User: A phenylalanine on a strand, with loops close by, marks this site on a cupin from Methylophaga. How does the starting nanobody meet it?

Target: MKHFSLWCLVSLIVFTGKLAADDQAYSGQNLLQSGVDVLGQPLVYPEGTPRITSDIITLAPGEAGKPHIHQIPMFAYVLSGSISVDYGEHGVRTFNAGEALLEAQNVVHFGFNPGSEPVSLLVVYIGSEDLPNASLP

Starting nanobody: QVQLVESGGGLVQPGGRLRLSCAASGFTSRIPLMQWYRQSPGTERELVAAILLPDDTTDYGDSVKGRFTISRDNAKTTVYLEMNSLKPEDTATYYCSAITAEGKYWGRGTQVTVSS

Folding the sequences together gives this model.
């Protein structure tokens, strides 16, 4: 049973938990639902005029990006291959095709392709006109 | 000064074994990934094996899977490539590489020749 929340009982949604799962308009798979980033830090949406940016990022085998910081939330989904991300003293995490993450906010990191095949990622920067999507440390 | 030095290459008969070493020195940043690549004249460089640090998760190119093993010493300053069941097609210059926050580094390579 489920409700389409068309009526937006919304008001009290109160996320009591669990409705989940069964919004019935389509069959689907939940990839991620979280208020914290990959390092467990609470996400903070930027203030100001919204500006969403979405890119496909590709890294060849053994390729690495430069260290950078996101002041805004970034969602990522691995379309193919694998990517590893070095979060400095917080360690290295690896994400495989089909996995999603909310990238670390305000922590210097760089991604690299540890494998023998190209990696492709869908990224979505949840940003604002007042902030860059990434900056150098 | 940052340096990667490969050793252990040589001439070996088909079916033979070799162990390559890559000694890393001078690095002031962590090295989350070390890899072995190989290249024959006239071809593109090919990823052979990789090891993620500190957990030692490994991966291999399809042509060497099951025959080659990447590993490292306890001090984590040397990475090895154990090569078994060598074939003439494995003849190449083998290069060690390391990735850090400052960039990707390469050794000068060591030659492996598999010939009867």
């Amino acid at each position: 049973m489920k409700h389409f929340s068309l009526w937006c009982l919304v008001s009290l949604i109160v996320f009591t938990g669990k409705l989940a799962a069964d919004d019935q308009a389509y069959s689907g798979q939940n990839l991620l639902q979280s208020g914290v980033d990959v390092l467990g830090q609470p996400l903070v949406y930027p203030e100001g005029t919204p500006r969403i940016t979405s890119d496909i990022i590709t890294l060849a085998p053994g390729e690495a990006g430069k260290p950078h910081i996101h002041q805004i939330p970034m969602f990522a989904y691995v379309l193919s291959g694998s990517i590893s991300v070095d979060y400095g003293e917080h360690g290295v995490r690896t994400f495989n095709a089909g996995e999603a993450l909310l990238e670390a906010q305000n922590v210097v990191h760089f991604g690299f392709n540890p494998g023998s095949e190209p990696v492709s990622l869908l990224v979505v920067y949840i940003g604002s006109e007042d902030l860059p999507n990434a900056s150098l440390p | 000064q940052v340096q990667l030095v490969e050793s252990g290459g040589g001439l070996v008969q088909p079916g033979g074994r070799l162990r390559l070493s890559c000694a890393a020195s001078g690095f002031t940043s962590r090295i989350p990934l070390m890899q072995w690549y190989r290249q024959s004249p006239g071809t593109e460089r090919e990823l052979v094996a990789a090891i993620l640090l500190p957990d030692d998760t490994t991966d291999y190119g399809d042509s060497v899977k099951g025959r080659f093993t990447i590993s490292r010493d306890n001090a984590k300053t040397t990475v090895y490539l154990e090569m078994n069941s060598l074939k003439p097609e494995d003849t190449a210059t083998y290069y060690c590489s390391a990735i850090t926050a400052e960039g990707k580094y390469w050794g000068r390579g060591t030659q492996v020749t598999v010939s009867s």

Expert: That residue is the target's Phe112, and the binder surrounds it with Pro32 and Leu33 of CDR1, Leu52 of CDR2 and Ile99 of CDR3. Nearby, binder Arg30 forms a salt bridge with target Asp86. Numbering runs sequentially along each chain, not by an antibody scheme. All structures and outcomes here are computed predictions about the interface, not measurements.

User: With that design as the reference, what does L33M/A50R/D59N do?

Expert: Predicted affinity falls sharply. In the reference, Leu33 rests on target Phe112 and Pro114, while Ala50 and Asp59 graze target Pro114 and Gly115, respectively. The variant has no reliable docked position, and no single mutation can be blamed.

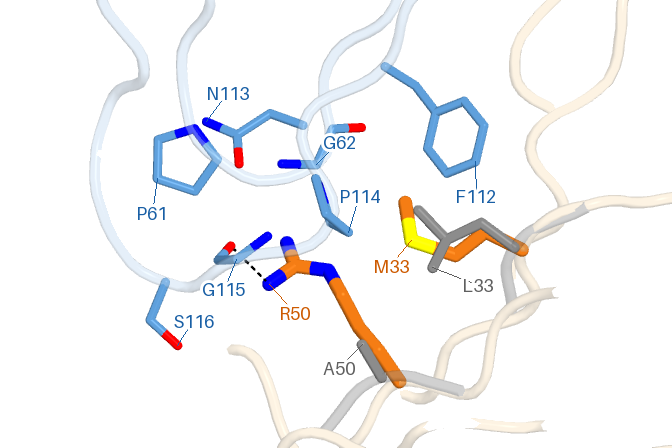
L33M and A50R near target Phe112 and Pro114, with old side chains gray, new ones orange and target residues blue. Here and below, any dashes link polar atoms that lie close in one sampled model; some don't hold up in repeat predictions, and the text doesn't count them.

User: And L33P alone?

Expert: It is expected to be a much weaker binder, and its placement is uncertain. Proline probably cannot reach across target Phe112 and Pro114 as leucine does, and it may distort the backbone.

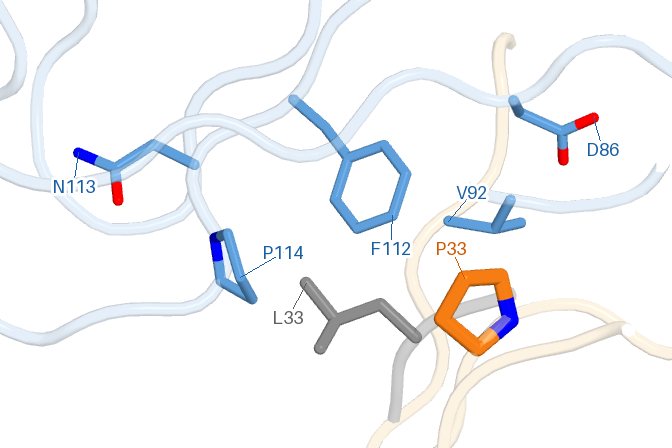
L33P beside target Phe112 and Pro114.

User: What about L52Y?

Expert: Predicted affinity drops steeply. Leu52 also lies against target Phe112 and Pro114, and with tyrosine no convincing complex emerges. The larger ring may not fit there.

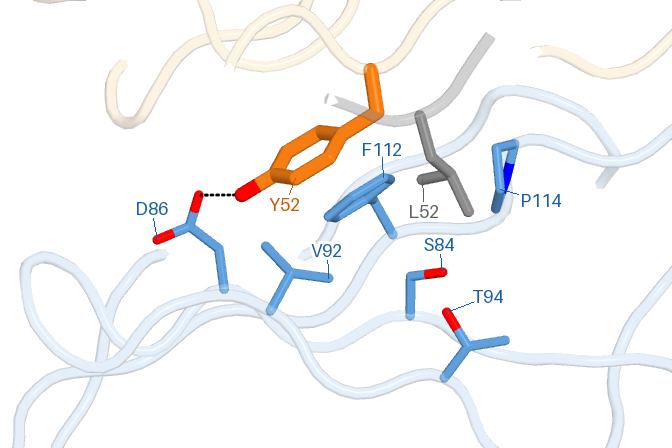
L52Y near target Val92, Phe112 and Pro114.

User: How does Q35W/D59L/K104N fare?

Expert: A far weaker binder is expected. Gln35 and Asp59 only skim the target, while Lys104 hydrogen-bonds to the backbone of target Gly62. Tryptophan's bulk or the loss of that bond could matter, but the variant's structure is too uncertain to tell.

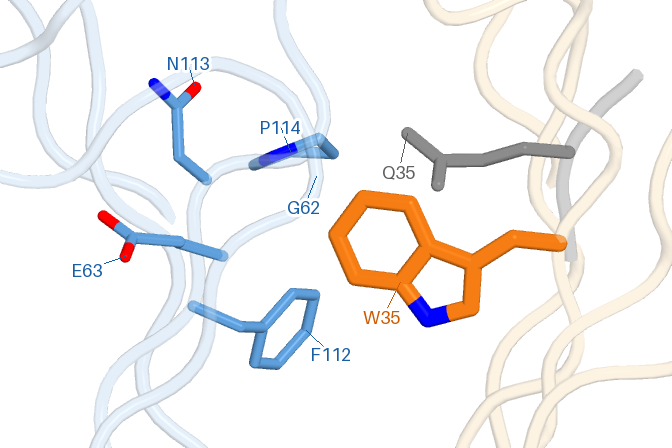
Q35W near target Gly62, Asn113 and Pro114.

User: What happens with L53V?

Expert: Predicted affinity is about unchanged, so the reference stays. Either side chain just brushes target Val92. Elsewhere, binder Tyr37 gains a hydrogen bond to the target backbone at Pro61, while Arg30 loses one at Gly88.

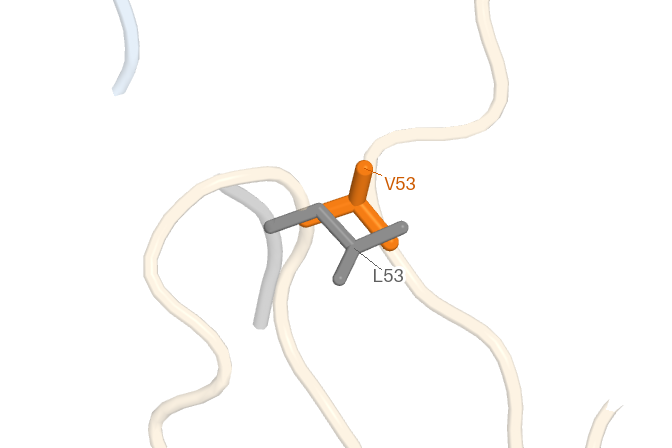
L53V, with no target residue close enough to draw.

User: And P54S?

Expert: Predicted affinity rises greatly, and this variant becomes the reference. Pro54 has no lasting contact, whereas Ser54 sits against target Val92. Binder Asp59 also settles onto target Gly115 and hydrogen-bonds to Ser116, suggesting that removing the rigid proline lets CDR2 fit more closely.

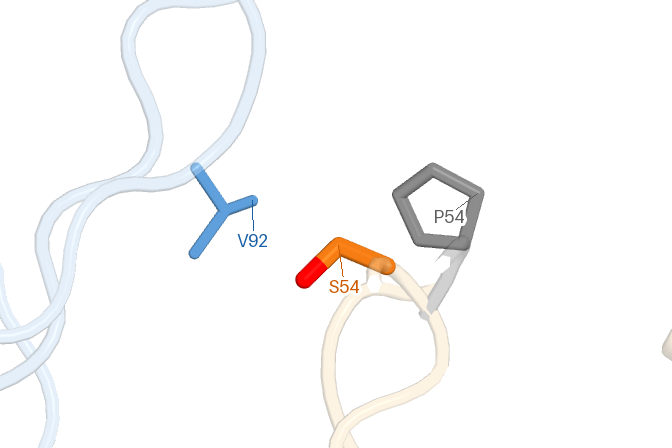
P54S beside target Val92.

User: What does S54Y do?

Expert: It is expected to be a much weaker binder. Tyrosine keeps the contact with target Val92 and also reaches Gly91, so the contacts alone do not explain the loss.

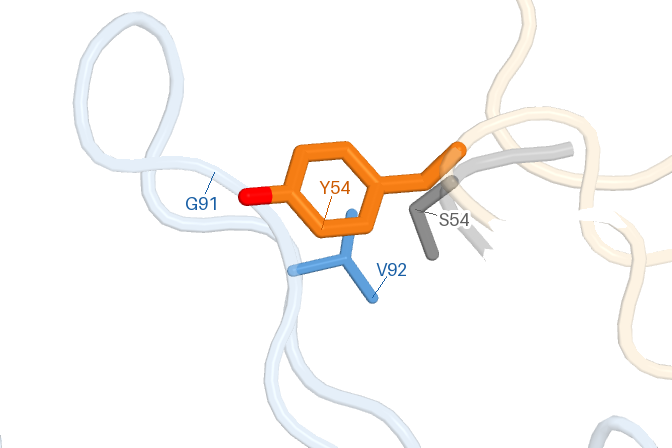
S54Y beside target Gly91 and Val92.

User: And S54G?

Expert: Predicted affinity falls. Glycine gives up serine's contact with target Val92. Taken with proline and tyrosine, this suggests that the position suits a small side chain that still reaches the target without locking the backbone.

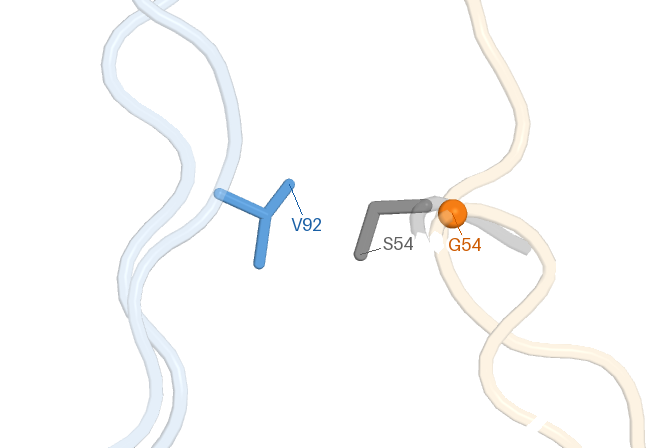
S54G near target Val92.

User: What about P32V?

Expert: This is expected to be a stronger binder, and it becomes the reference. In the Ser54 design, Pro32 leans only on target Phe112, whereas Val32 also meets Asp86 and Phe110. Its compact, branched hydrocarbon seems to suit the surface beside the two rings.

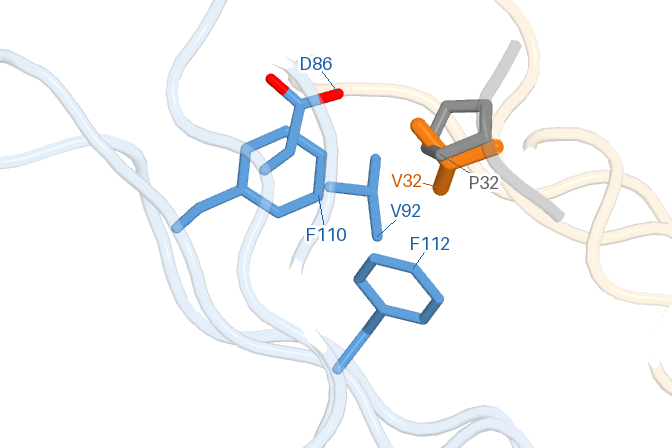
P32V beside target Asp86, Phe110 and Phe112.

User: How does V32Y/D59L/K104H compare?

Expert: Predicted affinity falls a long way, with no dependable binding arrangement. Tyrosine may overfill valine's place by the target phenylalanines, and leucine's side chain cannot hydrogen-bond to target Ser116 as aspartate's can. Lys104 makes only glancing contact in this reference.

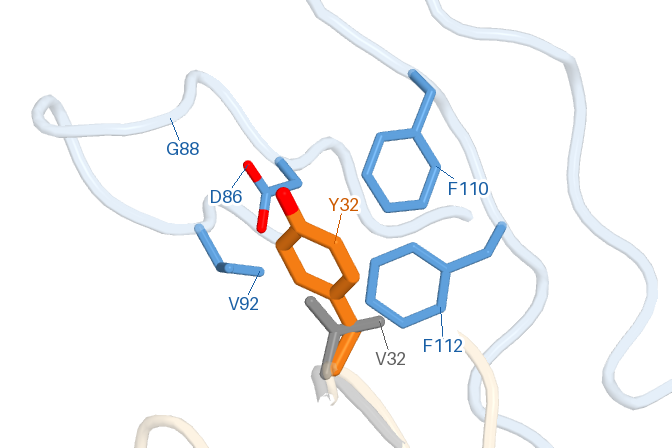
V32Y, laid onto the earlier design's pose, near target Asp86, Phe110 and Phe112.

User: And L52I/S54K/I99Y?

Expert: The variant is expected to bind far more weakly, and it cannot be placed with confidence. It alters the residues lying on target Phe112 and Val92, and puts a large ring where Ile99 skims target Gly62, Ala64 and Phe110. Crowding is plausible, but the effects cannot be separated.

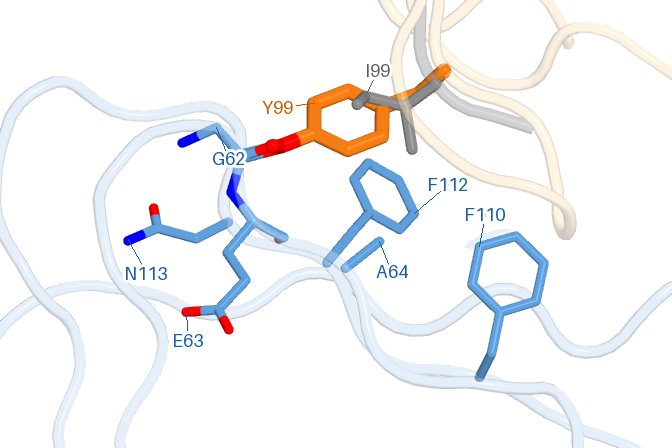
I99Y near target Gly62, Ala64 and Phe110.

User: What does V32L/Q35Y/D59A give?

Expert: A large fall in predicted affinity, with no trustworthy complex. Leucine enlarges the side chain facing the target phenylalanines, tyrosine adds bulk near target Pro61 and Gly62, and alanine removes the group that bonds to target Ser116. This variant alone cannot show which matters.

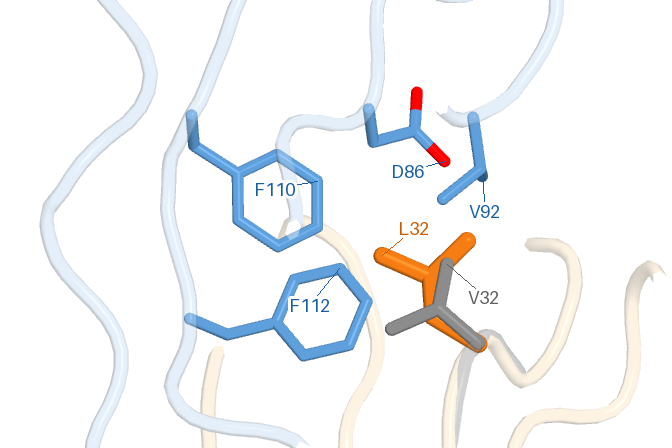
V32L, laid onto the earlier design's pose, near target Phe110 and Phe112.

User: What about L52Y, now that Val32 and Ser54 are present?

Expert: Predicted affinity again falls sharply. Leu52 presses on target Phe112 in the reference, while the tyrosine variant finds no clear seat. The same result in both backgrounds suggests limited room here.

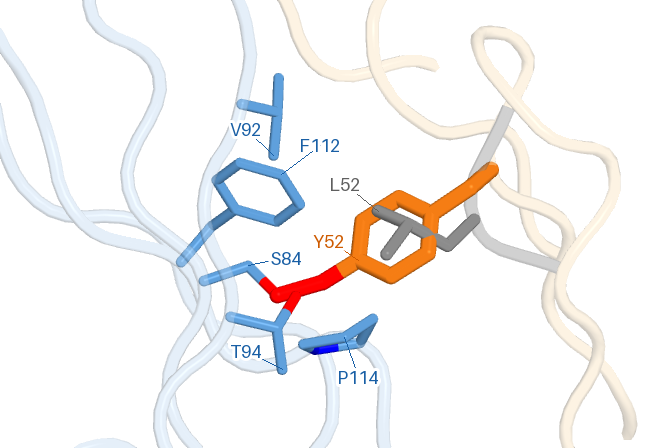
L52Y near target Val92, Thr94 and Phe112.

User: How does Q35T/I99L/A101S fare?

Expert: Predicted affinity rises, and all three mutations pass into the reference. Leu99 nestles against target Ala64 and Phe112, where Ile99 has only marginal contacts. Ser101 keeps alanine's contact with target Phe110, and Thr35 loses glutamine's light touch on the target. Binder Lys104 also gains a hydrogen bond to the backbone of target Gly62 and a salt bridge with Glu63. CDR3 appears better seated, though no mutation can be credited alone.

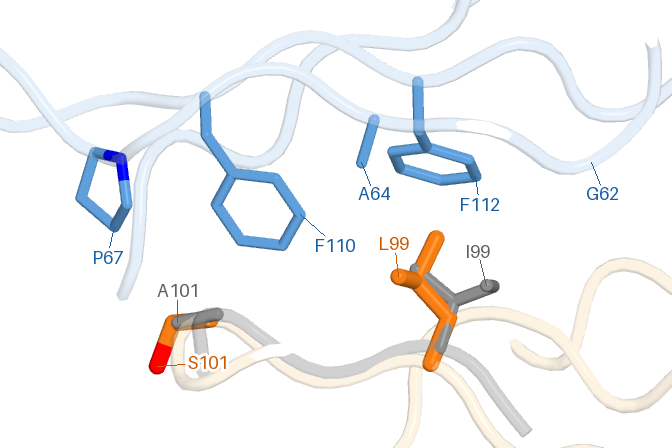
I99L and A101S beside target Ala64, Phe110 and Phe112.

User: And V32P/L52A/L99R?

Expert: A much weaker binder is expected, with no settled placement. All three replaced residues touch target Phe112. Trimming that nonpolar cover while introducing a charge probably disrupts the packing around the ring.

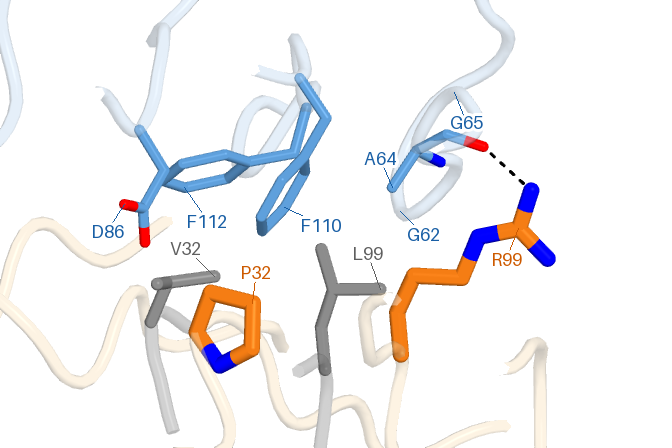
L99R and V32P near target Ala64, Phe110 and Phe112.

User: What happens with L33Y?

Expert: Predicted affinity falls heavily. Leucine's fit against target Phe112 and Pro114 gives way to an uncertain complex. Since proline also fares badly, this spot seems to favor leucine's size and shape.

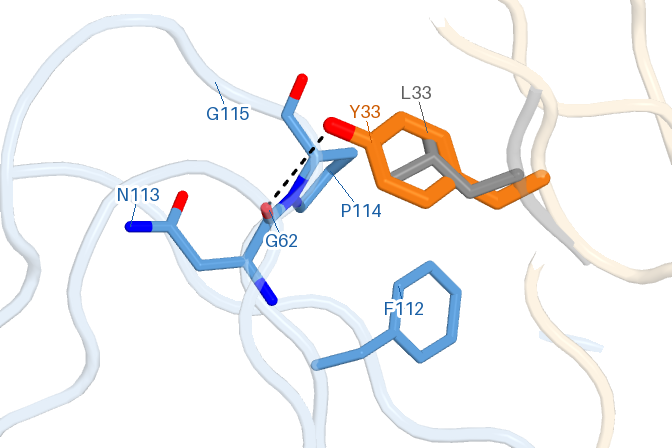
L33Y beside target Phe112 and Pro114.

User: And D59A alone?

Expert: Predicted affinity holds roughly steady, and the reference keeps Asp59. Alanine still touches target Gly115 but loses the packing and hydrogen bonds with Ser116. Those bonds may add little net benefit, as is common where water can take their place.

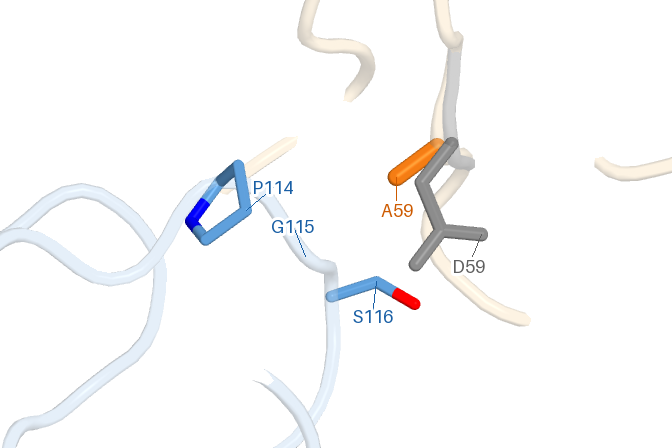
D59A beside target Gly115 and Ser116.

User: Which design comes out best overall?

Expert: The one carrying P32V/Q35T/P54S/I99L/A101S. It is expected to be a far stronger binder than the start, and its interface is predicted with confidence.

Final nanobody: QVQLVESGGGLVQPGGRLRLSCAASGFTSRIVLMTWYRQSPGTERELVAAILLSDDTTDYGDSVKGRFTISRDNAKTTVYLEMNSLKPEDTATYYCSALTSEGKYWGRGTQVTVSS

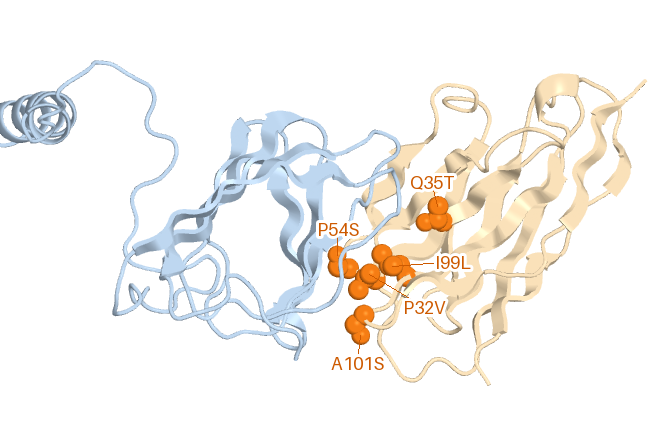
The whole final complex, with the target pale blue, the binder pale orange and the side chains that differ from the start as orange spheres.

User: So what does this target want from a binder?

Expert: The predictions favor moderately sized aliphatic side chains around target Phe112, supplied by binder Val32, Leu33, Leu52 and Leu99, although Leu99's benefit is seen only alongside other mutations. Small residues suit the flanks, with binder Ser54 on target Val92 and Ser101 on target Phe110.

Around this core, the modelled interface pairs binder Arg30 with target Asp86 and binder Lys104 with target Glu63, though no variant isolates either salt bridge. Binder position 53 tolerates valine, and position 59 tolerates alanine despite the lost hydrogen bonds.

The predictions argue against tyrosine at binder positions 33, 52 and 54, proline at 32, 33 and 54, and glycine at 54. Bulky or charged replacements at 32, 35 and 99 also look unfavorable, but that evidence comes only from combined mutations.